Researcher: The target is a helix-turn-helix transcriptional regulator from a Euryarchaeota archaeon: MATRKAHATARRASGIGLPDSPEGSNGCQVGDLFHLLGKTHVLDILHVFTGEGSGPRRFVELQAQLSMSPNTLSDRLKDLVGAGLLSRTAYNEIPPRVDYEATAKAVDLQPVFLTLREWAEKHNLKPEPPKVVVAAG

The starting binder is a nanobody: QVQLQESGGGLVQAGGSLRLSCAASGNISGINSMGWYRQAPGKEREFVAGILDDRTKYADSVKGRFTISRDNAKNTVYLQMNSLKPEDTAVYYCAAWDGFYGPPYWGQGTQVTVSS

Modelled complex:
């Protein structure tokens, strides 16, 4: 049966390669990125723009492809545009048209996602098996 | 977070006039374009008229007969419909666009019926 005593010695956060900087002069940019990428559907949206056949997408195309509520999709697109991962081109048309497209900044995330995918292929997010202590016999 | 309330629909004889209104409420600070669509039974919703800043656009089928206008102080868009024809019979929907980030917000629709 697993025991909780080992968790105390494994609680070191330093040494896993994350920056030590808290929210300071430039903020924790890696932390800001993780916060954004962890929002519901953000990774799904980025996948649309970085896969084969990538290019501009209208809101309704994204909504149909991703099966997202309009409010959630709108909020995520605002987040991604605000972070510079998508660009937004508004055409002065009636009725209005807006196109979204991945920026070079978003494309530069592809090697990061590849590394994460390789990690996920090697490992899983299941608990470690319980340790079994056998009496010396 | 935008609600659109349409009014002004009804029954009218061919050649008559109606004025539709659509009042926007809620978090409307980002609304910069509004318009009207219509949907007849068994047909797809089609664009009728739109307004963006000072510019207007009309579907060919209503040009010269319909006029769109907006009262920014009341956050209300109007559709003046003159010389109505039986083919104008439809549910008319108000649409509003929030800074071009997504699809329009839609009203509930108001029925316009033009009898011959």

Residues are numbered sequentially along each chain, not by an antibody scheme. What is the site like?

Modeller: Every structure and binding outcome here is a computed prediction, not a measurement. The site spans target helices bearing Phe59 and Lys78, strands bearing Arg88 and Tyr100, and a loop from Asn92 to Pro96. The binder meets that loop with Ser33 in CDR1, framework Phe47, Leu52, Arg55 and Lys57 in CDR2, and Trp97 in CDR3. The rest of CDR3 reaches the strands and helices.

Researcher: The first trial is p.Gly50Met, in CDR2. Which binds more tightly, the variant or the starting design?

Modeller: The starting design, by prediction. Binder Gly50 only grazes target Ile94, and with methionine no reliable pose emerges. There may be too little room beside the target loop for a long side chain.

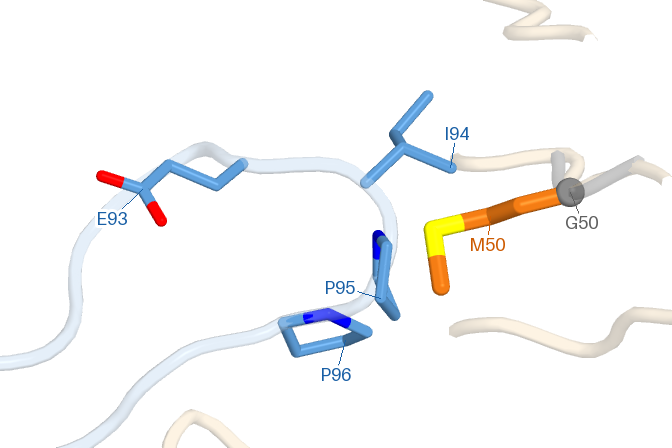
Substitution p.Gly50Met on the earlier pose, near target Ile94, Pro95 and Pro96, with the old side chain gray, the new one orange and target residues blue. Throughout, dashed lines are the polar contacts of just the one model drawn; the text counts only contacts that most of the models share.

Researcher: True or false: with p.Pro103Gly, in CDR3, the binder no longer binds as well as the current lead.

Modeller: False; it is predicted to bind about as well. Proline rests against target Phe59, whereas glycine just brushes Phe59 and Val60. Elsewhere, binder Phe100 gains packing on target Arg88 and binder Arg55 loses it on Asn92, so the changes may offset each other. Proline stays.

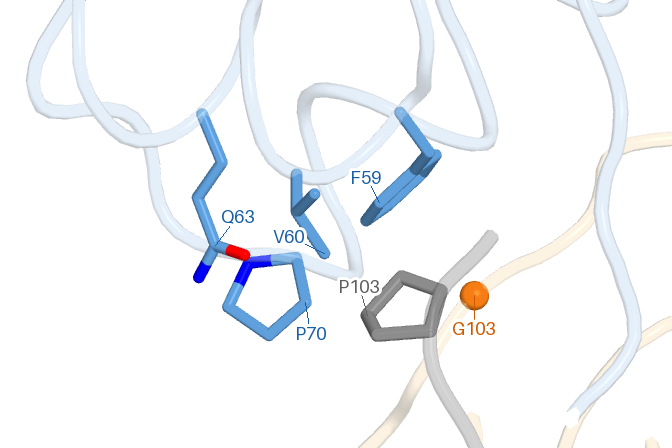
Substitution p.Pro103Gly near target Phe59 and Val60.

Researcher: Does p.Trp97Ile, in CDR3, help or hurt?

Modeller: It hurts predicted binding. Tryptophan lies against target Pro95 and Pro96, a natural pairing of an aromatic face with proline rings. Isoleucine is also hydrophobic, but the variant cannot be placed with confidence, so the cause is unclear.

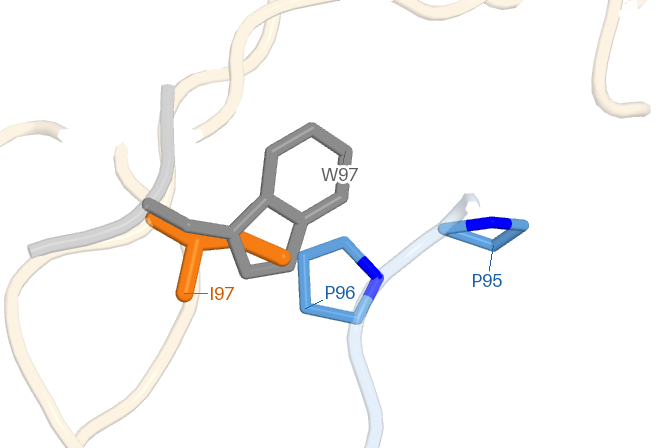
Substitution p.Trp97Ile on the earlier pose, beside target Pro95 and Pro96.

Researcher: Is p.Tyr101Trp/p.Gly102Arg, both in CDR3, an upgrade?

Modeller: No, it's a predicted downgrade. Binder Tyr101 sits against target Lys78, Arg88 and Tyr100, while Gly102 skims Phe59. The variant has no dependable pose. Arginine adds bulk and positive charge near a basic patch, but this trial cannot separate the two substitutions.

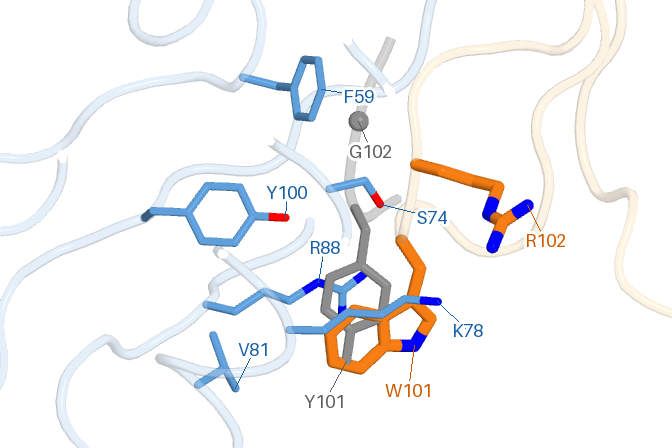
Substitutions p.Tyr101Trp/p.Gly102Arg near target Phe59, Lys78, Arg88 and Tyr100.

Researcher: Compare p.Trp97Met with the current lead: which binds more tightly?

Modeller: The variant is predicted to, and it becomes the current lead. Methionine keeps the packing on target Pro95 and Pro96, and the pose shifts. Binder Tyr37 now touches and hydrogen-bonds to target Glu93, and binder Ser33 moves from Pro96 to Pro95. Binder Phe47 gives up Pro95, and Leu52 gives up Asn92. A slimmer, flexible side chain may let the nanobody settle differently against the loop.

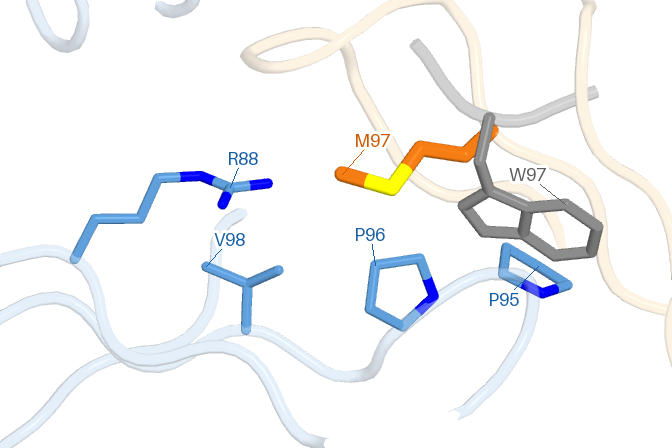
Substitution p.Trp97Met beside target Pro95 and Pro96.

Researcher: True or false: with p.Ser33Phe, in CDR1, the binder no longer binds as well.

Modeller: True, it is predicted to bind much less well. The small serine sits against target Pro95, and phenylalanine leaves no convincing pose. The ring may be hard to accommodate in this particular lead.

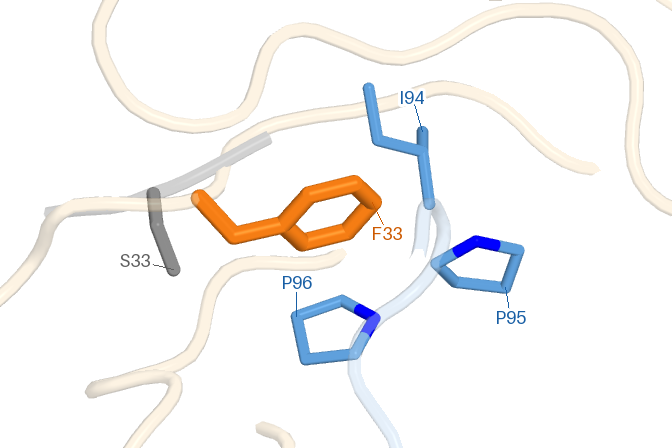
Substitution p.Ser33Phe near target Ile94, Pro95 and Pro96.

Researcher: Does p.Leu52Arg, in CDR2, help or hurt?

Modeller: It hurts badly in the prediction. Leucine makes a hydrophobic contact with target Ile94, and the arginine variant finds no settled position. A long, charged side chain is probably a poor partner for that nonpolar surface.

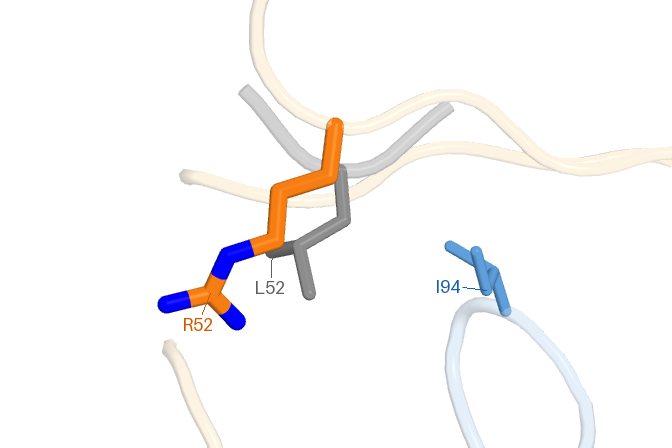
Substitution p.Leu52Arg on the earlier pose, beside target Ile94.

Researcher: Is p.Leu52Arg/p.Phe100Ser, which adds a CDR3 change, an upgrade?

Modeller: No, it's a large predicted downgrade, again without a reliable pose. In the current lead, binder Phe100 leans on target Arg88 and hydrogen-bonds to it through the backbone. Serine lacks the ring, but Arg52 alone already fares very poorly, so we learn only that serine does not rescue it.

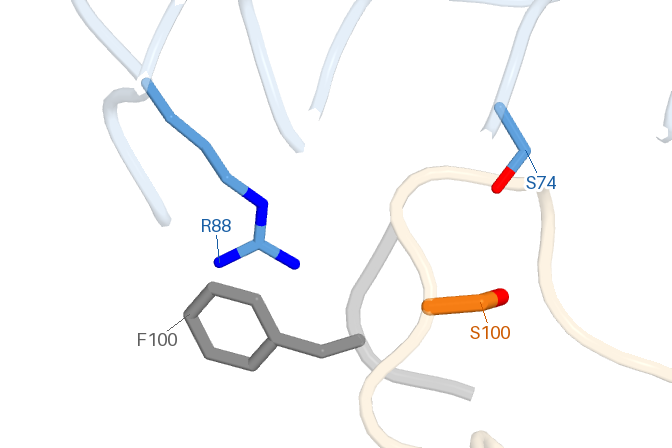
Substitution p.Phe100Ser near target Ser74 and Arg88.

Researcher: Which binds more tightly, p.Pro103Ile in CDR3 or the current lead?

Modeller: The variant has the better predicted binding and takes over as the current lead. Proline contacts target Phe59 and Pro70; isoleucine keeps Phe59 and reaches Ser74 instead. The pose shifts again: binder Ser33 returns from Pro95 to Pro96, Phe47 regains Pro95, and Lys57 hydrogen-bonds to the backbone of Ile94, while Tyr37 leaves Glu93. Isoleucine plausibly fits the helical surface better, though the rearrangement may also contribute.

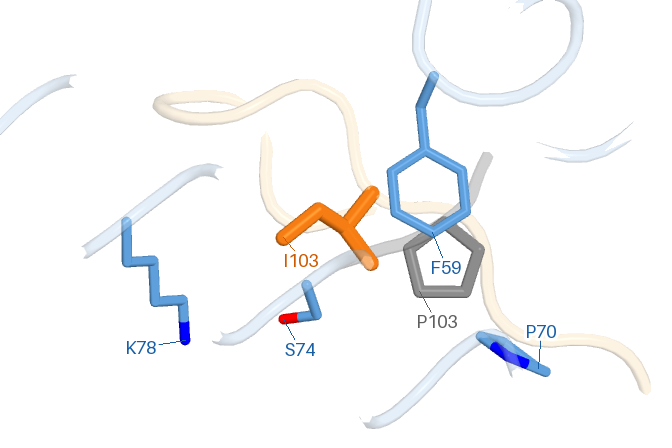
Substitution p.Pro103Ile near target Phe59, Pro70 and Ser74.

Researcher: True or false: with p.Gly102Phe, in CDR3, the binder no longer binds as well.

Modeller: True, predicted binding falls sharply. Glycine lightly touches target Phe59 and Val98, and with phenylalanine there is no trustworthy pose. Those neighbours look inviting for an aromatic ring, but a light contact need not mean there is space to fill.

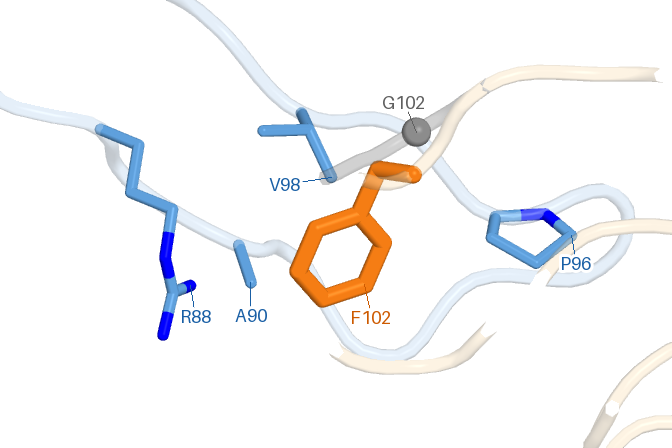
Substitution p.Gly102Phe on the earlier pose, near target Arg88, Ala90, Pro96 and Val98.

Researcher: Does p.Thr56Ser, in CDR2, help or hurt?

Modeller: Neither, in the prediction. Both residues only graze target Ile94, so threonine's extra methyl group seems to matter little. The current lead keeps threonine.

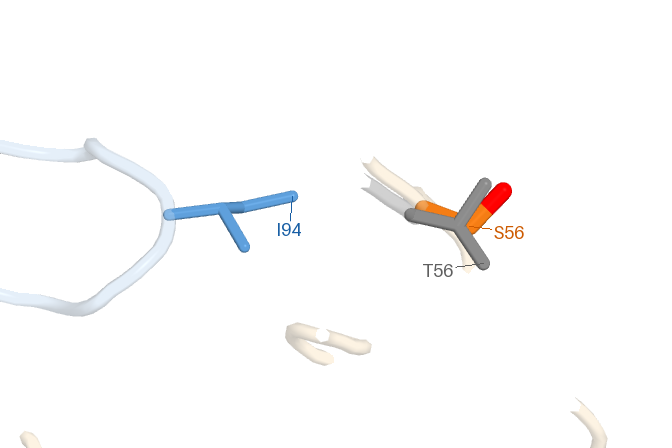
Substitution p.Thr56Ser beside target Ile94.

Researcher: Is p.Gly102Leu an upgrade?

Modeller: No, it's a steep predicted downgrade. Glycine's slight contact with target Phe59 and Val98 again gives way to an uncertain pose. Since leucine fares like phenylalanine, the position may lack room, or CDR3 may need a backbone shape that glycine adopts most easily.

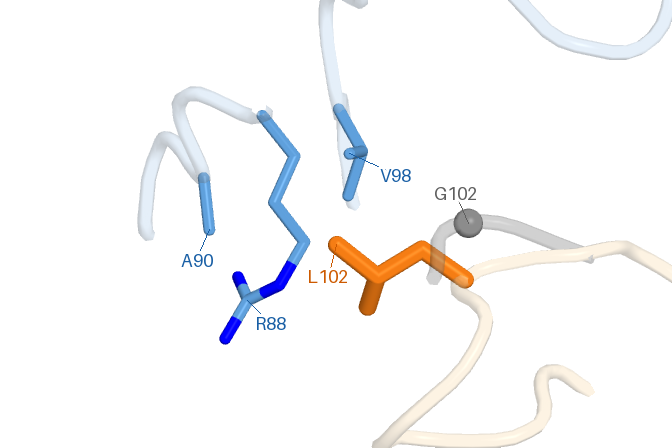
Substitution p.Gly102Leu on the earlier pose, near target Arg88, Ala90 and Val98.

Researcher: Compare p.Met97Val/p.Tyr101Trp, both in CDR3, with the current lead: which binds more tightly?

Modeller: The variant, by prediction, and both substitutions carry forward. Valine touches target Pro96, as methionine does. Tryptophan keeps tyrosine's packing on target Lys78 and Arg88 and its backbone hydrogen bond to target Tyr100, and adds packing on Val81 and Tyr100. The larger ring may cover that patch more fully, but neither substitution is tested alone. The result also points to Arg102 as the likelier problem in the earlier pairing with Trp101.

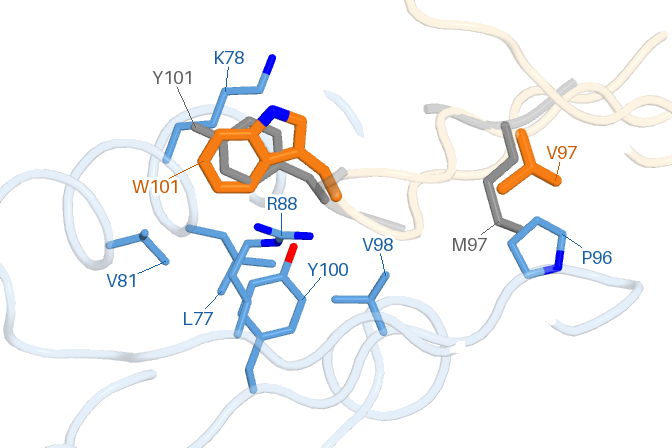
Substitutions p.Met97Val/p.Tyr101Trp near target Lys78, Val81, Arg88, Pro96 and Tyr100.

Researcher: True or false: with p.Ser33Val/p.Gly99Thr, in CDR1 and CDR3, the binder no longer binds as well.

Modeller: True, it is expected to bind far less well. Valine contacts target Pro96 just as serine does. Binder Gly99 skims target Ala90, Pro96 and Val98, whereas threonine rests on Pro96. These contacts don't explain the drop, and either substitution could be responsible.

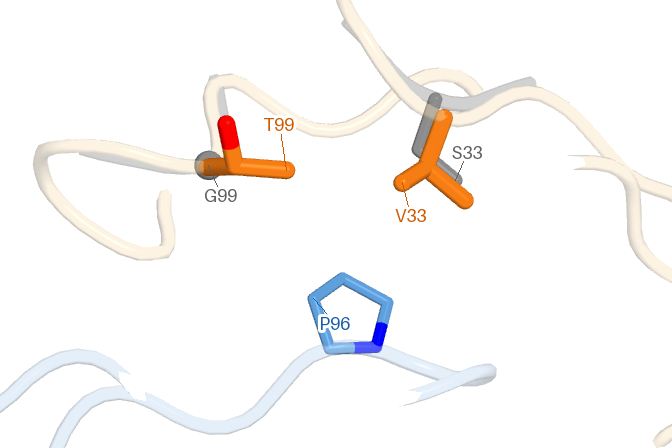
Substitutions p.Ser33Val/p.Gly99Thr beside target Pro96.

Researcher: Does p.Arg55Phe, in CDR2, help or hurt?

Modeller: It hurts predicted binding greatly. Arginine hydrogen-bonds to both the backbone and side chain of target Asn92, and lies along Asn92 and Ile94. Phenylalanine's ring cannot make those bonds, which probably explains why no credible pose remains.

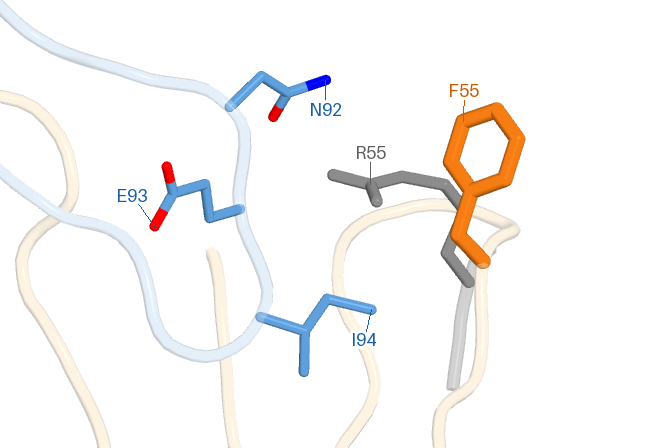
Substitution p.Arg55Phe near target Asn92, Glu93 and Ile94.

Researcher: Is p.Ser33Phe/p.Phe100Thr, in CDR1 and CDR3, an upgrade?

Modeller: No, it's a predicted sideways move, so the current lead stands. Binder Phe33 covers target Pro95 as well as Pro96. Binder Thr100 loses the packing and backbone hydrogen bond to target Arg88, only brushing Arg88, Ala90 and Val98. Gain and loss may cancel. Phe33 is tolerated here despite its earlier result, so its effect seems to depend on the surrounding residues.

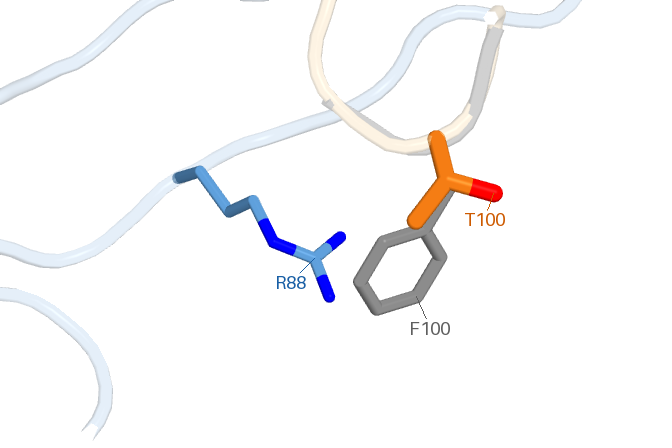
Substitution p.Phe100Thr beside target Arg88.

Researcher: Which binds more tightly, p.Gly102Ser/p.Ile103Leu in CDR3 or the current lead?

Modeller: The current lead, by a wide predicted margin. It has Gly102 grazing target Phe59 and Val98, and Ile103 against Phe59 and Ser74; the variant cannot be placed reliably. This fits the other replacements of Gly102, although leucine's different shape could contribute.

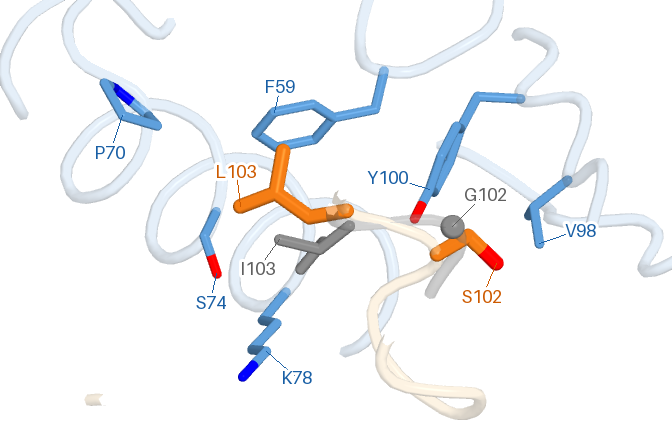
Substitutions p.Gly102Ser/p.Ile103Leu on the earlier pose, near target Phe59, Ser74 and Val98.

Researcher: Which design is best overall?

Modeller: The one carrying p.Trp97Val/p.Tyr101Trp/p.Pro103Ile relative to the start. Its predicted binding is far better, with moderate confidence in the modelled interface. Its sequence is: QVQLQESGGGLVQAGGSLRLSCAASGNISGINSMGWYRQAPGKEREFVAGILDDRTKYADSVKGRFTISRDNAKNTVYLQMNSLKPEDTAVYYCAAVDGFWGIPYWGQGTQVTVSS

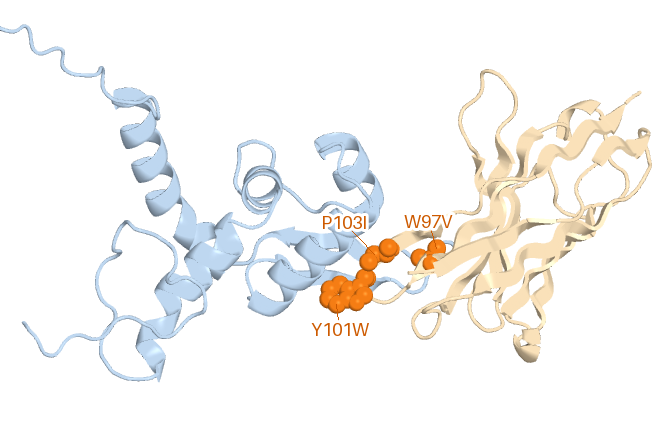
The whole final complex, with the target pale blue, the binder pale orange and side chains that differ from the start as orange spheres.

Researcher: What does this target want from a binder?

Modeller: At the target loop, the predictions favor hydrophobic packing alongside hydrogen bonds. Binder Phe47 and Leu52 cover Ile94, while Arg55 bonds to Asn92 and Lys57 to the Ile94 backbone. Ser33 and Val97 meet Pro96. Methionine also suits position 97 but isoleucine does not in the starting design, so hydrophobicity alone is no guide there.

On the strands and helices, they favor binder Phe100 against Arg88, a large aromatic at 101 across target Lys78, Val81, Arg88 and Tyr100, and isoleucine at 103 against Phe59 and Ser74, with Pro104 on Phe59 and Val60.

They disfavor methionine at binder position 50, arginine at 52, losing the hydrogen-bonding side chain at 55, and changing Ser33 and Gly99 together to valine and threonine. Most consistently, they favor keeping Gly102: every variant that replaces it is predicted to bind less well.